# Recognition of an arginine-bearing loop on NrdI

An arginine projects from a loop of NrdI, the class Ib ribonucleoside-diphosphate reductase assembly flavoprotein, offering a partner a positive charge, a long side chain to lie against and a backbone to pair with. The partner here is a 91-residue minibinder. Every structure and binding outcome below is a prediction from a modeled interface, not a measurement.

Target sequence: MNILYISLSGNTKYFISRLTTYFEKERHVRVSSINVKEHPEFTTLDQPFVTFLPAFLKGGNGVNDGYTEILTTILGDYLAYEGNYQHCYGIIGSGNRNFNKQFALTAKQYAKRFDFPYITDFELRGTAHDIPRIADAILTYRNQFCFQTTKE

Starting binder: MTREEALKELKPLIKKVKKEIKTIKKAVYYQSKDGPNQINITVLMDPDNEEDLNKFFKKLDEVEEAFKDTEFIIGFEIAPAEDIEEFLKNE

In silico complex, binder last:
């Protein structure tokens, strides 16, 4: 299981740590993950992966303000590098629902930009209940992606 | 359990966490838009202090565990200290 993500304030990194433990202990699936903030040199990703993106937008308040991604744009650069996005089977967004339209907006923008699914989302640092839900969603989309690519 | 009762239990736990982690500048409590049974806490602290971040996340797991058998969900996040007013501007 391969995960590409970016974490600025640690919320996403800690969620991925809990998700990794769940996959390994409860689902017997080994996880390999890359936090773009800690790995500034891009590599080619030629195996199926899922990506996680927290929402950070210009203007930041969720009311009448910006749709322009800030602080996390390097994830988009990584996905674009050498066509890496072609092996991504979807994106999981996060943010704060009190920001209305801006909640997980950058993940939806990436799904449109790179033509991969918006799988699901979670709020804030996530909860223990989000872990099995998101694990199941990831496995569903990964299986669909692998089936489609082997068919062609 | 009422929201007032949940806050009465939650605030002492967060005060203890703030006392133990000096880089926490502020904690802001607010109602989740998703429903009356979720209380959100945005904590302002230095995102580059890995030792304090790791300590804080472990403390938050303890707080979440304290509410696991209630109807309440405690939502947590960390935000950069300079962003609280912009982050929580809802009218």

The arginine is the target's Arg125. At the start, binder residues Phe57, Leu60 and Phe76 lie against it, while Asp61 and Glu64 pair with its charge. All changes are made in the binder, and each variant is built on, and compared with, the best design so far.

## The side chains around the target's Arg125

With isoleucine in place of Phe57 and glutamate in place of Phe76, predicted engagement of the target wanes. Both rings originally rest on the target's Arg125, and Phe57 also covers its Gly10, Asn11 and Tyr14. The variant cannot be placed reliably, so lost aromatic packing is only a plausible cause. The starting design stays.

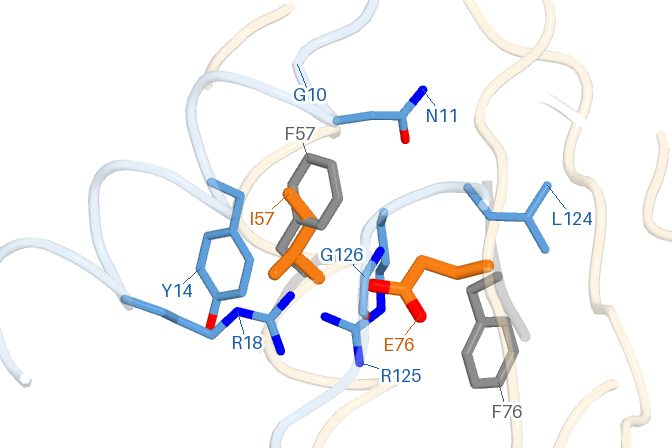
Isoleucine for Phe57 and glutamate for Phe76, overlaid on the earlier pose near target Tyr14 and Arg125, with old side chains gray, new ones orange and target residues blue. These views use one predicted model apiece and draw its polar contacts as dashes; only those that persist from model to model count as bonds in the text.

After alanine goes in place of Leu60, predicted binding improves greatly. Leucine presses against the target's Arg125, whereas alanine hardly reaches it. Less contact can be useful: the smaller side chain probably leaves the arginine room to settle among its other partners. Ala60 is carried forward.

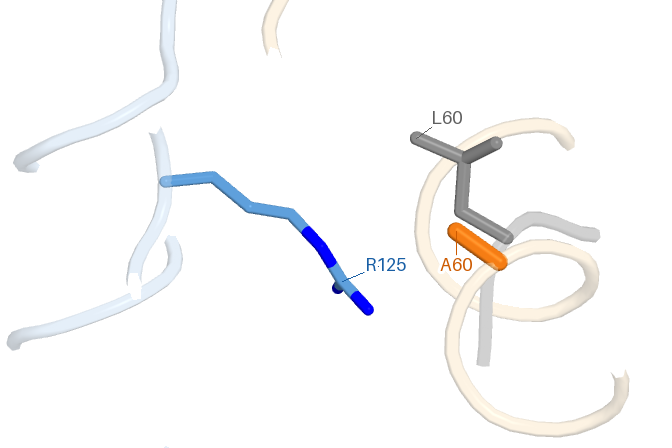
Alanine for Leu60, beside target Arg125.

Alanine in place of Ile74, with leucine in place of Phe76, is a large predicted loss for binding. Ile74 has no stable target contact, while Phe76 meets the target's Arg125 through both packing and backbone pairing. No trustworthy arrangement emerges for the variant, which is dropped. Shrinking both residues may undermine the third strand's support, its target contact, or both.

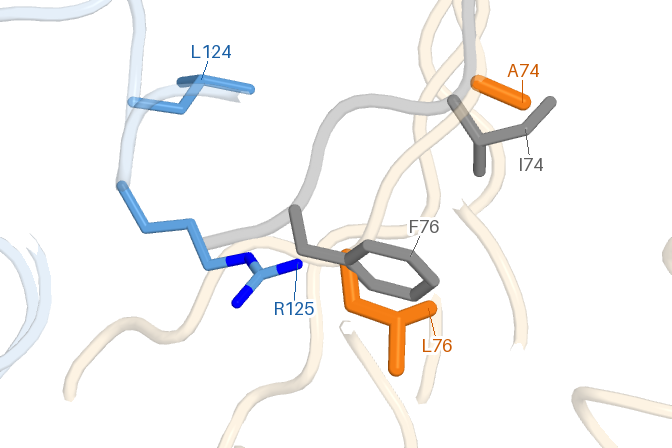
Alanine for Ile74 and leucine for Phe76, overlaid on the earlier pose near target Leu124 and Arg125.

## The target's loops at Ser9 and Asn98

Once the binder has lysine in place of Leu53 and leucine in place of Glu91, affinity is expected to be higher. Leu91 lies against the target's Asn98, where glutamate had no lasting partner. Lys53 only brushes target residues Leu8 to Gly10, much as leucine brushed Ser9. The new terminal packing may outweigh contacts lost by the binder's Pro47 and Glu50, but neither change is isolated. Both are kept.

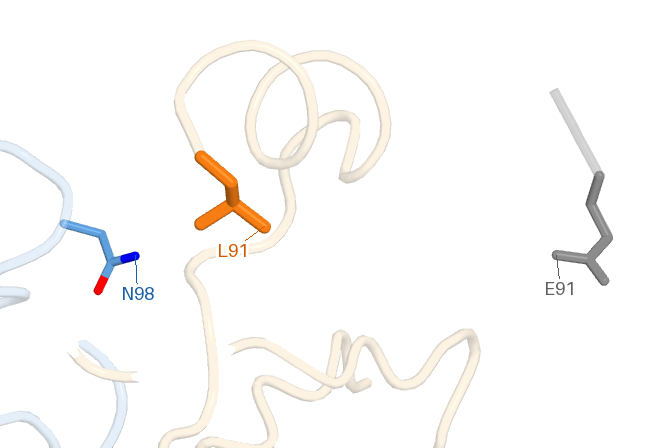
Leucine for Glu91 beside target Asn98, with the old binder overlaid on the new pose.

With glutamate in place of Asp34 and arginine in place of Glu77, modeled engagement falls sharply. Position 34 still rests on the target's Arg97 and makes a salt bridge to it, but the longer acid approaches the target's Glu123, a like charge. Arg77 retains packing on target Leu124, while the binder's Ile78 and Pro80 lose contacts. Repulsion or a displaced strand could be responsible, and neither change stays.

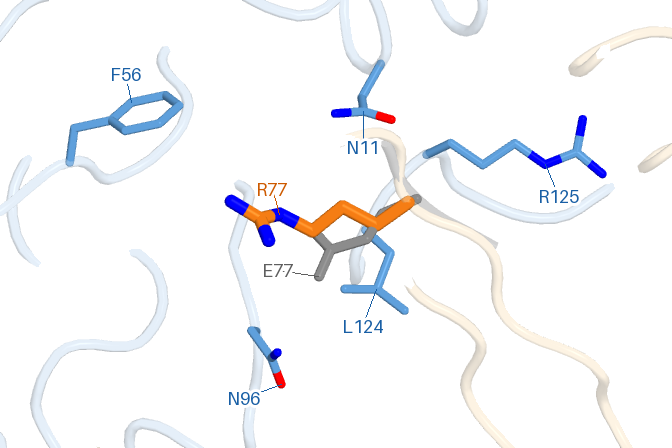
Arginine for Glu77, near target Asn96, Leu124 and Arg125.

Predicted binding improves with lysine in place of Gly35 and valine in place of Pro47. Neither original residue holds a steady contact in the best design so far. Valine now sets its branched side chain against the target's Ser9, and lysine grazes the target's Asp130. Packing and weak charge attraction may both help, despite a few contacts lost elsewhere. Both changes are carried forward.

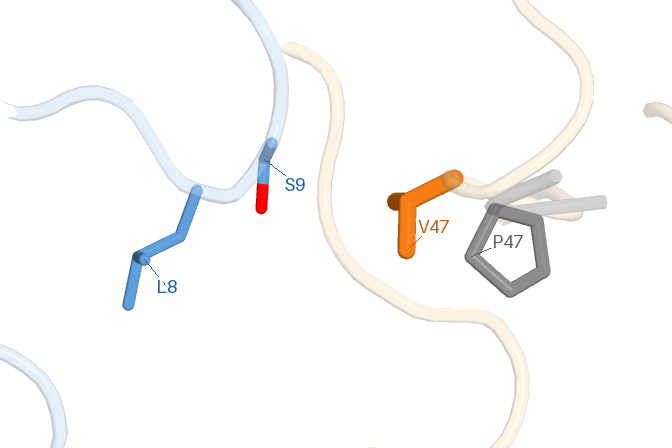
Valine for Pro47, beside target Leu8 and Ser9.

## The binder's strands and adjoining loop

Glutamine in place of Ile78 is a predicted loss for binding and is discarded. The backbone hydrogen bond to the target's Asn11 survives, so the contacts leave the result unexplained. A branched, nonpolar residue may simply support this strand better.

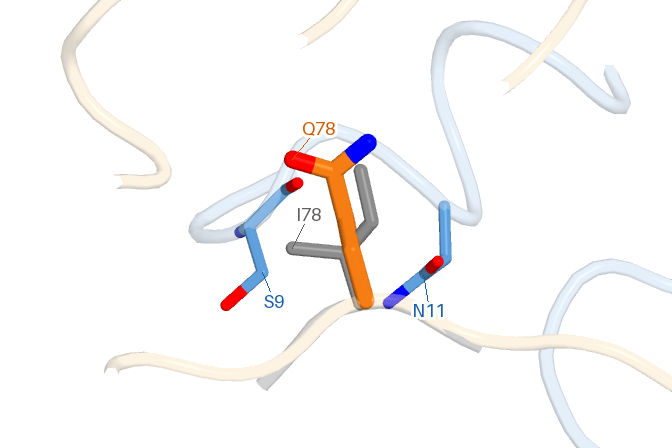
Glutamine for Ile78, near target Ser9 and Asn11.

Once glycine stands in place of Asp34 and alanine in place of Gly75, computed affinity is about the same. Packing and a salt bridge with the target's Arg97 disappear, and Ala75 only skims its Leu124 and Thr127. Other contacts rearrange, with new hydrogen bonds from the binder's Lys33, Gln38 and Lys53 perhaps compensating. The pair is not adopted.

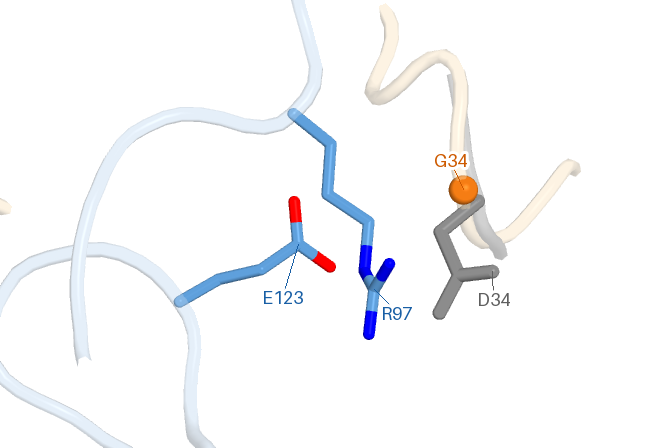
Glycine for Asp34, near target Arg97 and Glu123.

With proline in place of Gln31, predicted engagement persists essentially unchanged. Either residue bonds to the target's Asn98 through its own backbone, which may explain why the side chain matters little. Gln31 stays.

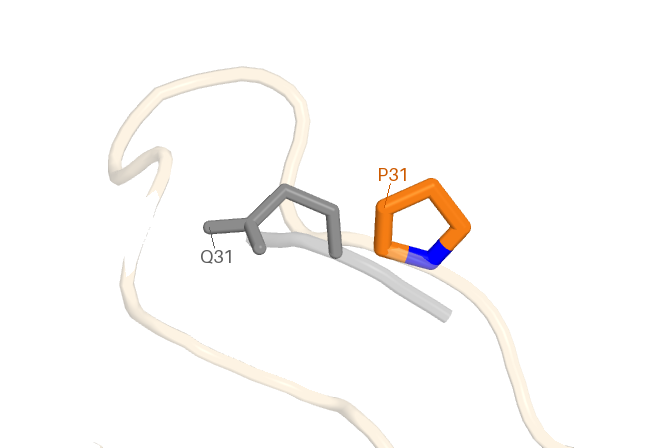
Proline for Gln31, with no target residue near enough to draw.

Modeled binding is also about level after lysine goes in place of Gln38. A glancing contact with the target's Glu123 becomes a salt bridge, but the binder's Glu64 loses its bridge to target Arg18. The effects may cancel, and exposed ion pairs often yield little because water competes for both charges. Gln38 remains.

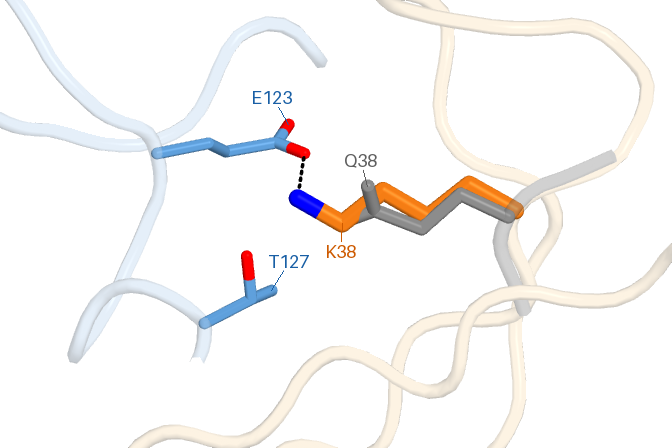
Lysine for Gln38, near target Glu123 and Thr127.

## The binder's helices and the strands beside them

Asparagine in place of Lys53, with glutamine in place of Ala60, is a predicted loss for binding. Both positions gain contact: Asn53 hydrogen-bonds to the backbone of target Ser9, and Gln60 bonds to and leans on target Arg125. Renewed crowding of the arginine would agree with the earlier advantage of alanine over leucine, though removing the lysine may also matter. Neither change is kept.

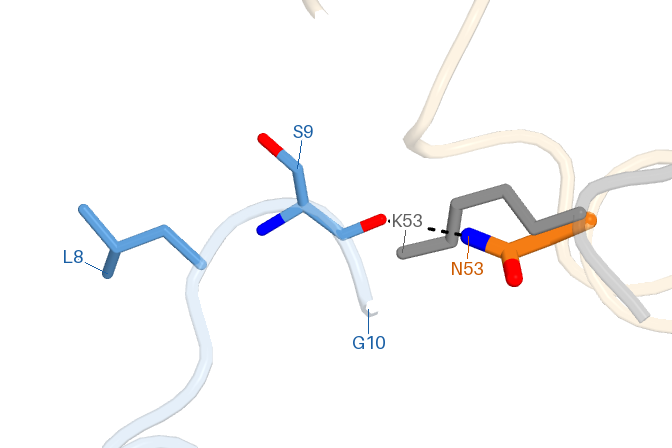
Asparagine for Lys53, beside target Leu8, Ser9 and Gly10.

Once threonine is in place of Glu86, affinity is expected to be much the same. Neither residue makes a sustained target contact from this spot on the third helix, and Glu86 is retained.

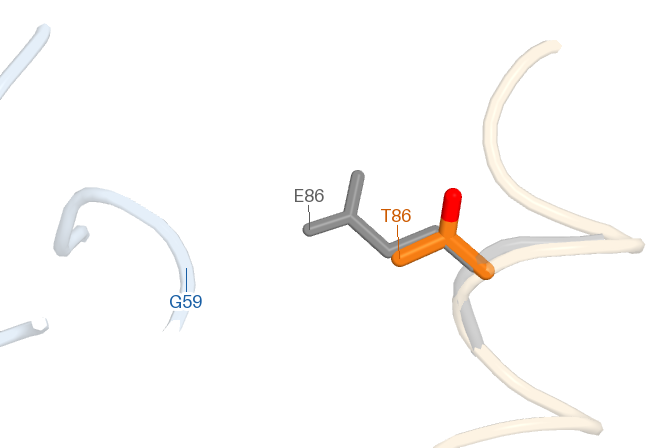
Threonine for Glu86, with target Gly59.

With histidine in place of Phe57 and alanine in place of Gly75, computed engagement holds roughly steady. Histidine gives up packing on the target's Gly10 and Asn11 but stays against its Tyr14 and Arg125, adding a hydrogen bond to the latter. Ala75 again makes only faint contact. A flat ring seems able to do much of phenylalanine's work even when polar. The best design so far stands.

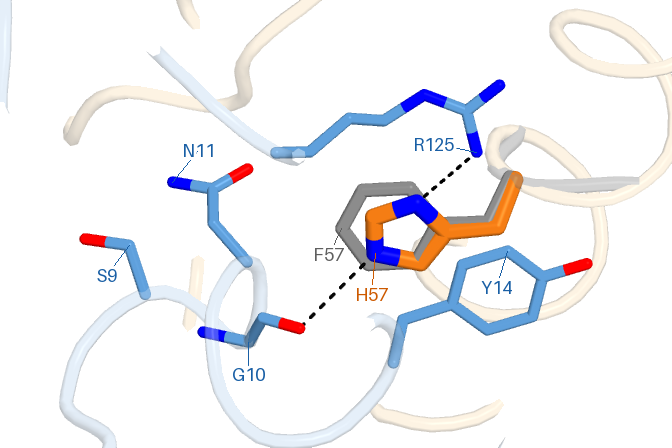
Histidine for Phe57, among target Gly10, Asn11, Tyr14 and Arg125.

Predicted binding is reduced with tyrosine in place of Phe76 and methionine in place of Glu77. Tyrosine preserves the packing and backbone pairing with target Arg125. Methionine still lies on target Leu124 but lacks glutamate's hydrogen bond to target Asn96. That loss could be the cause, although the added hydroxyl and reshuffled hydrogen bonds nearby cannot be excluded. The variant is set aside.

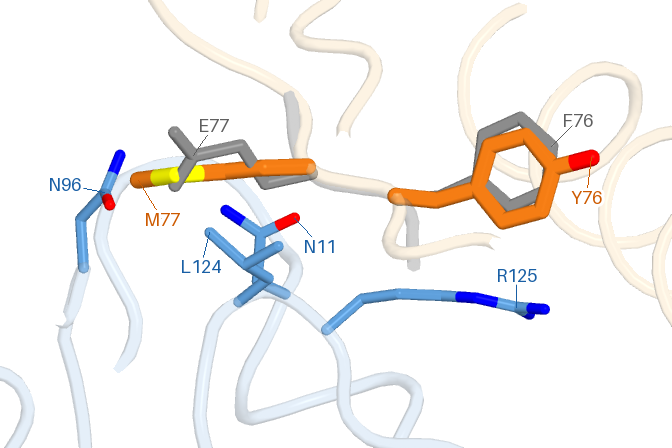
Tyrosine for Phe76 and methionine for Glu77, near target Asn96, Leu124 and Arg125.

Isoleucine in place of Phe57, with leucine in place of Ala60, is a large loss for modeled binding. Of the phenylalanine's target partners, isoleucine keeps only Tyr14, while leucine presses on Arg125 again. The binder's Asn40, Asp61 and Glu64 also lose contacts. Leucine alone has already fared far worse than alanine here, so isoleucine's share is uncertain. Both changes are dropped.

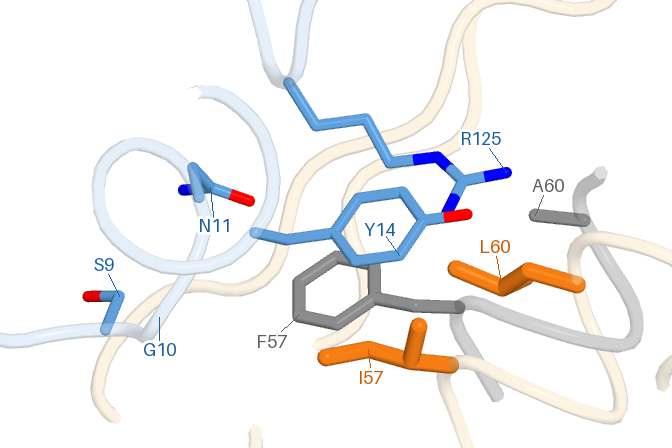
Isoleucine for Phe57 and leucine for Ala60, near target Tyr14 and Arg125.

Once the binder carries glycine in place of Asn40 and arginine in place of Glu64, affinity is predicted to be far lower. Asn40 ordinarily bonds to target Glu123 and rests on Leu124, while Glu64 bridges the target's Arg18 and Arg125 and bonds to its Ala128 backbone. The variant has no dependable placement. A positive charge facing those arginines is probably repelled, and glycine may loosen the second strand, but the effects cannot be separated. Neither change is retained.

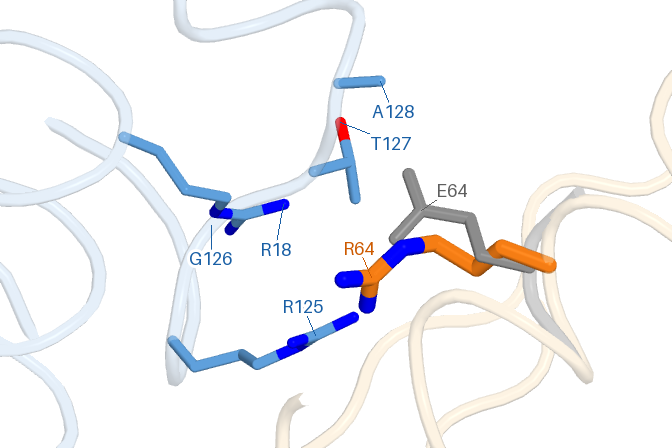
Arginine for Glu64, overlaid on the earlier pose near target Arg18, Arg125 and Ala128.

## The whole interface

The best design overall differs from the start by Lys35, Val47, Lys53, Ala60 and Leu91. It is predicted to bind far better, through a confidently modeled interface.

Final binder: MTREEALKELKPLIKKVKKEIKTIKKAVYYQSKDKPNQINITVLMDVDNEEDKNKFFKKADEVEEAFKDTEFIIGFEIAPAEDIEEFLKNL

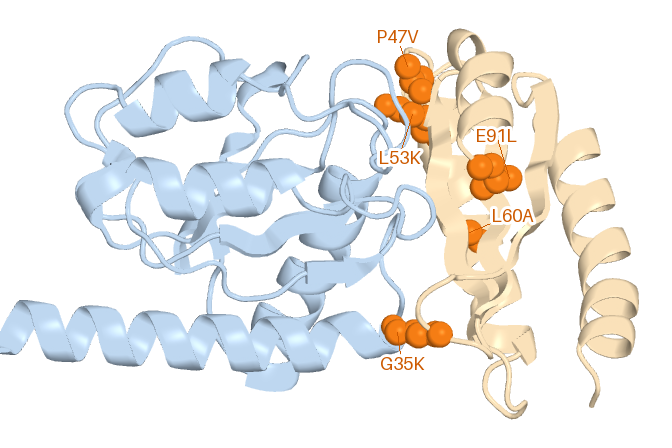
The final complex, with the target pale blue, the binder pale orange and the side chains that differ from the start as orange spheres.

The predictions favor a binder that surrounds the target's Arg125 without crowding it. On the binder, that means flat rings at 57 and 76, backbone pairing at 76, and acids at 61 and 64 facing the target's Arg18 and Arg125. A small residue at 60 has the clearest support, since alanine alone brings a large predicted gain.

Around this center, the favored binder keeps isoleucine at 78, asparagine at 40 for target Glu123, and glutamate at 77 for target Asn96. Nonpolar residues at 47 and 91 reach the target's Ser9 and Asn98, though each is tested only alongside a new lysine. Binder positions 31, 38 and 86 tolerate the changes tried.

The predictions argue against bulk at binder position 60 and glutamine at 78. With less certainty, because the evidence comes from paired changes, they also discourage removing the rings at 57 and 76 or reversing the charges at 64 and 77.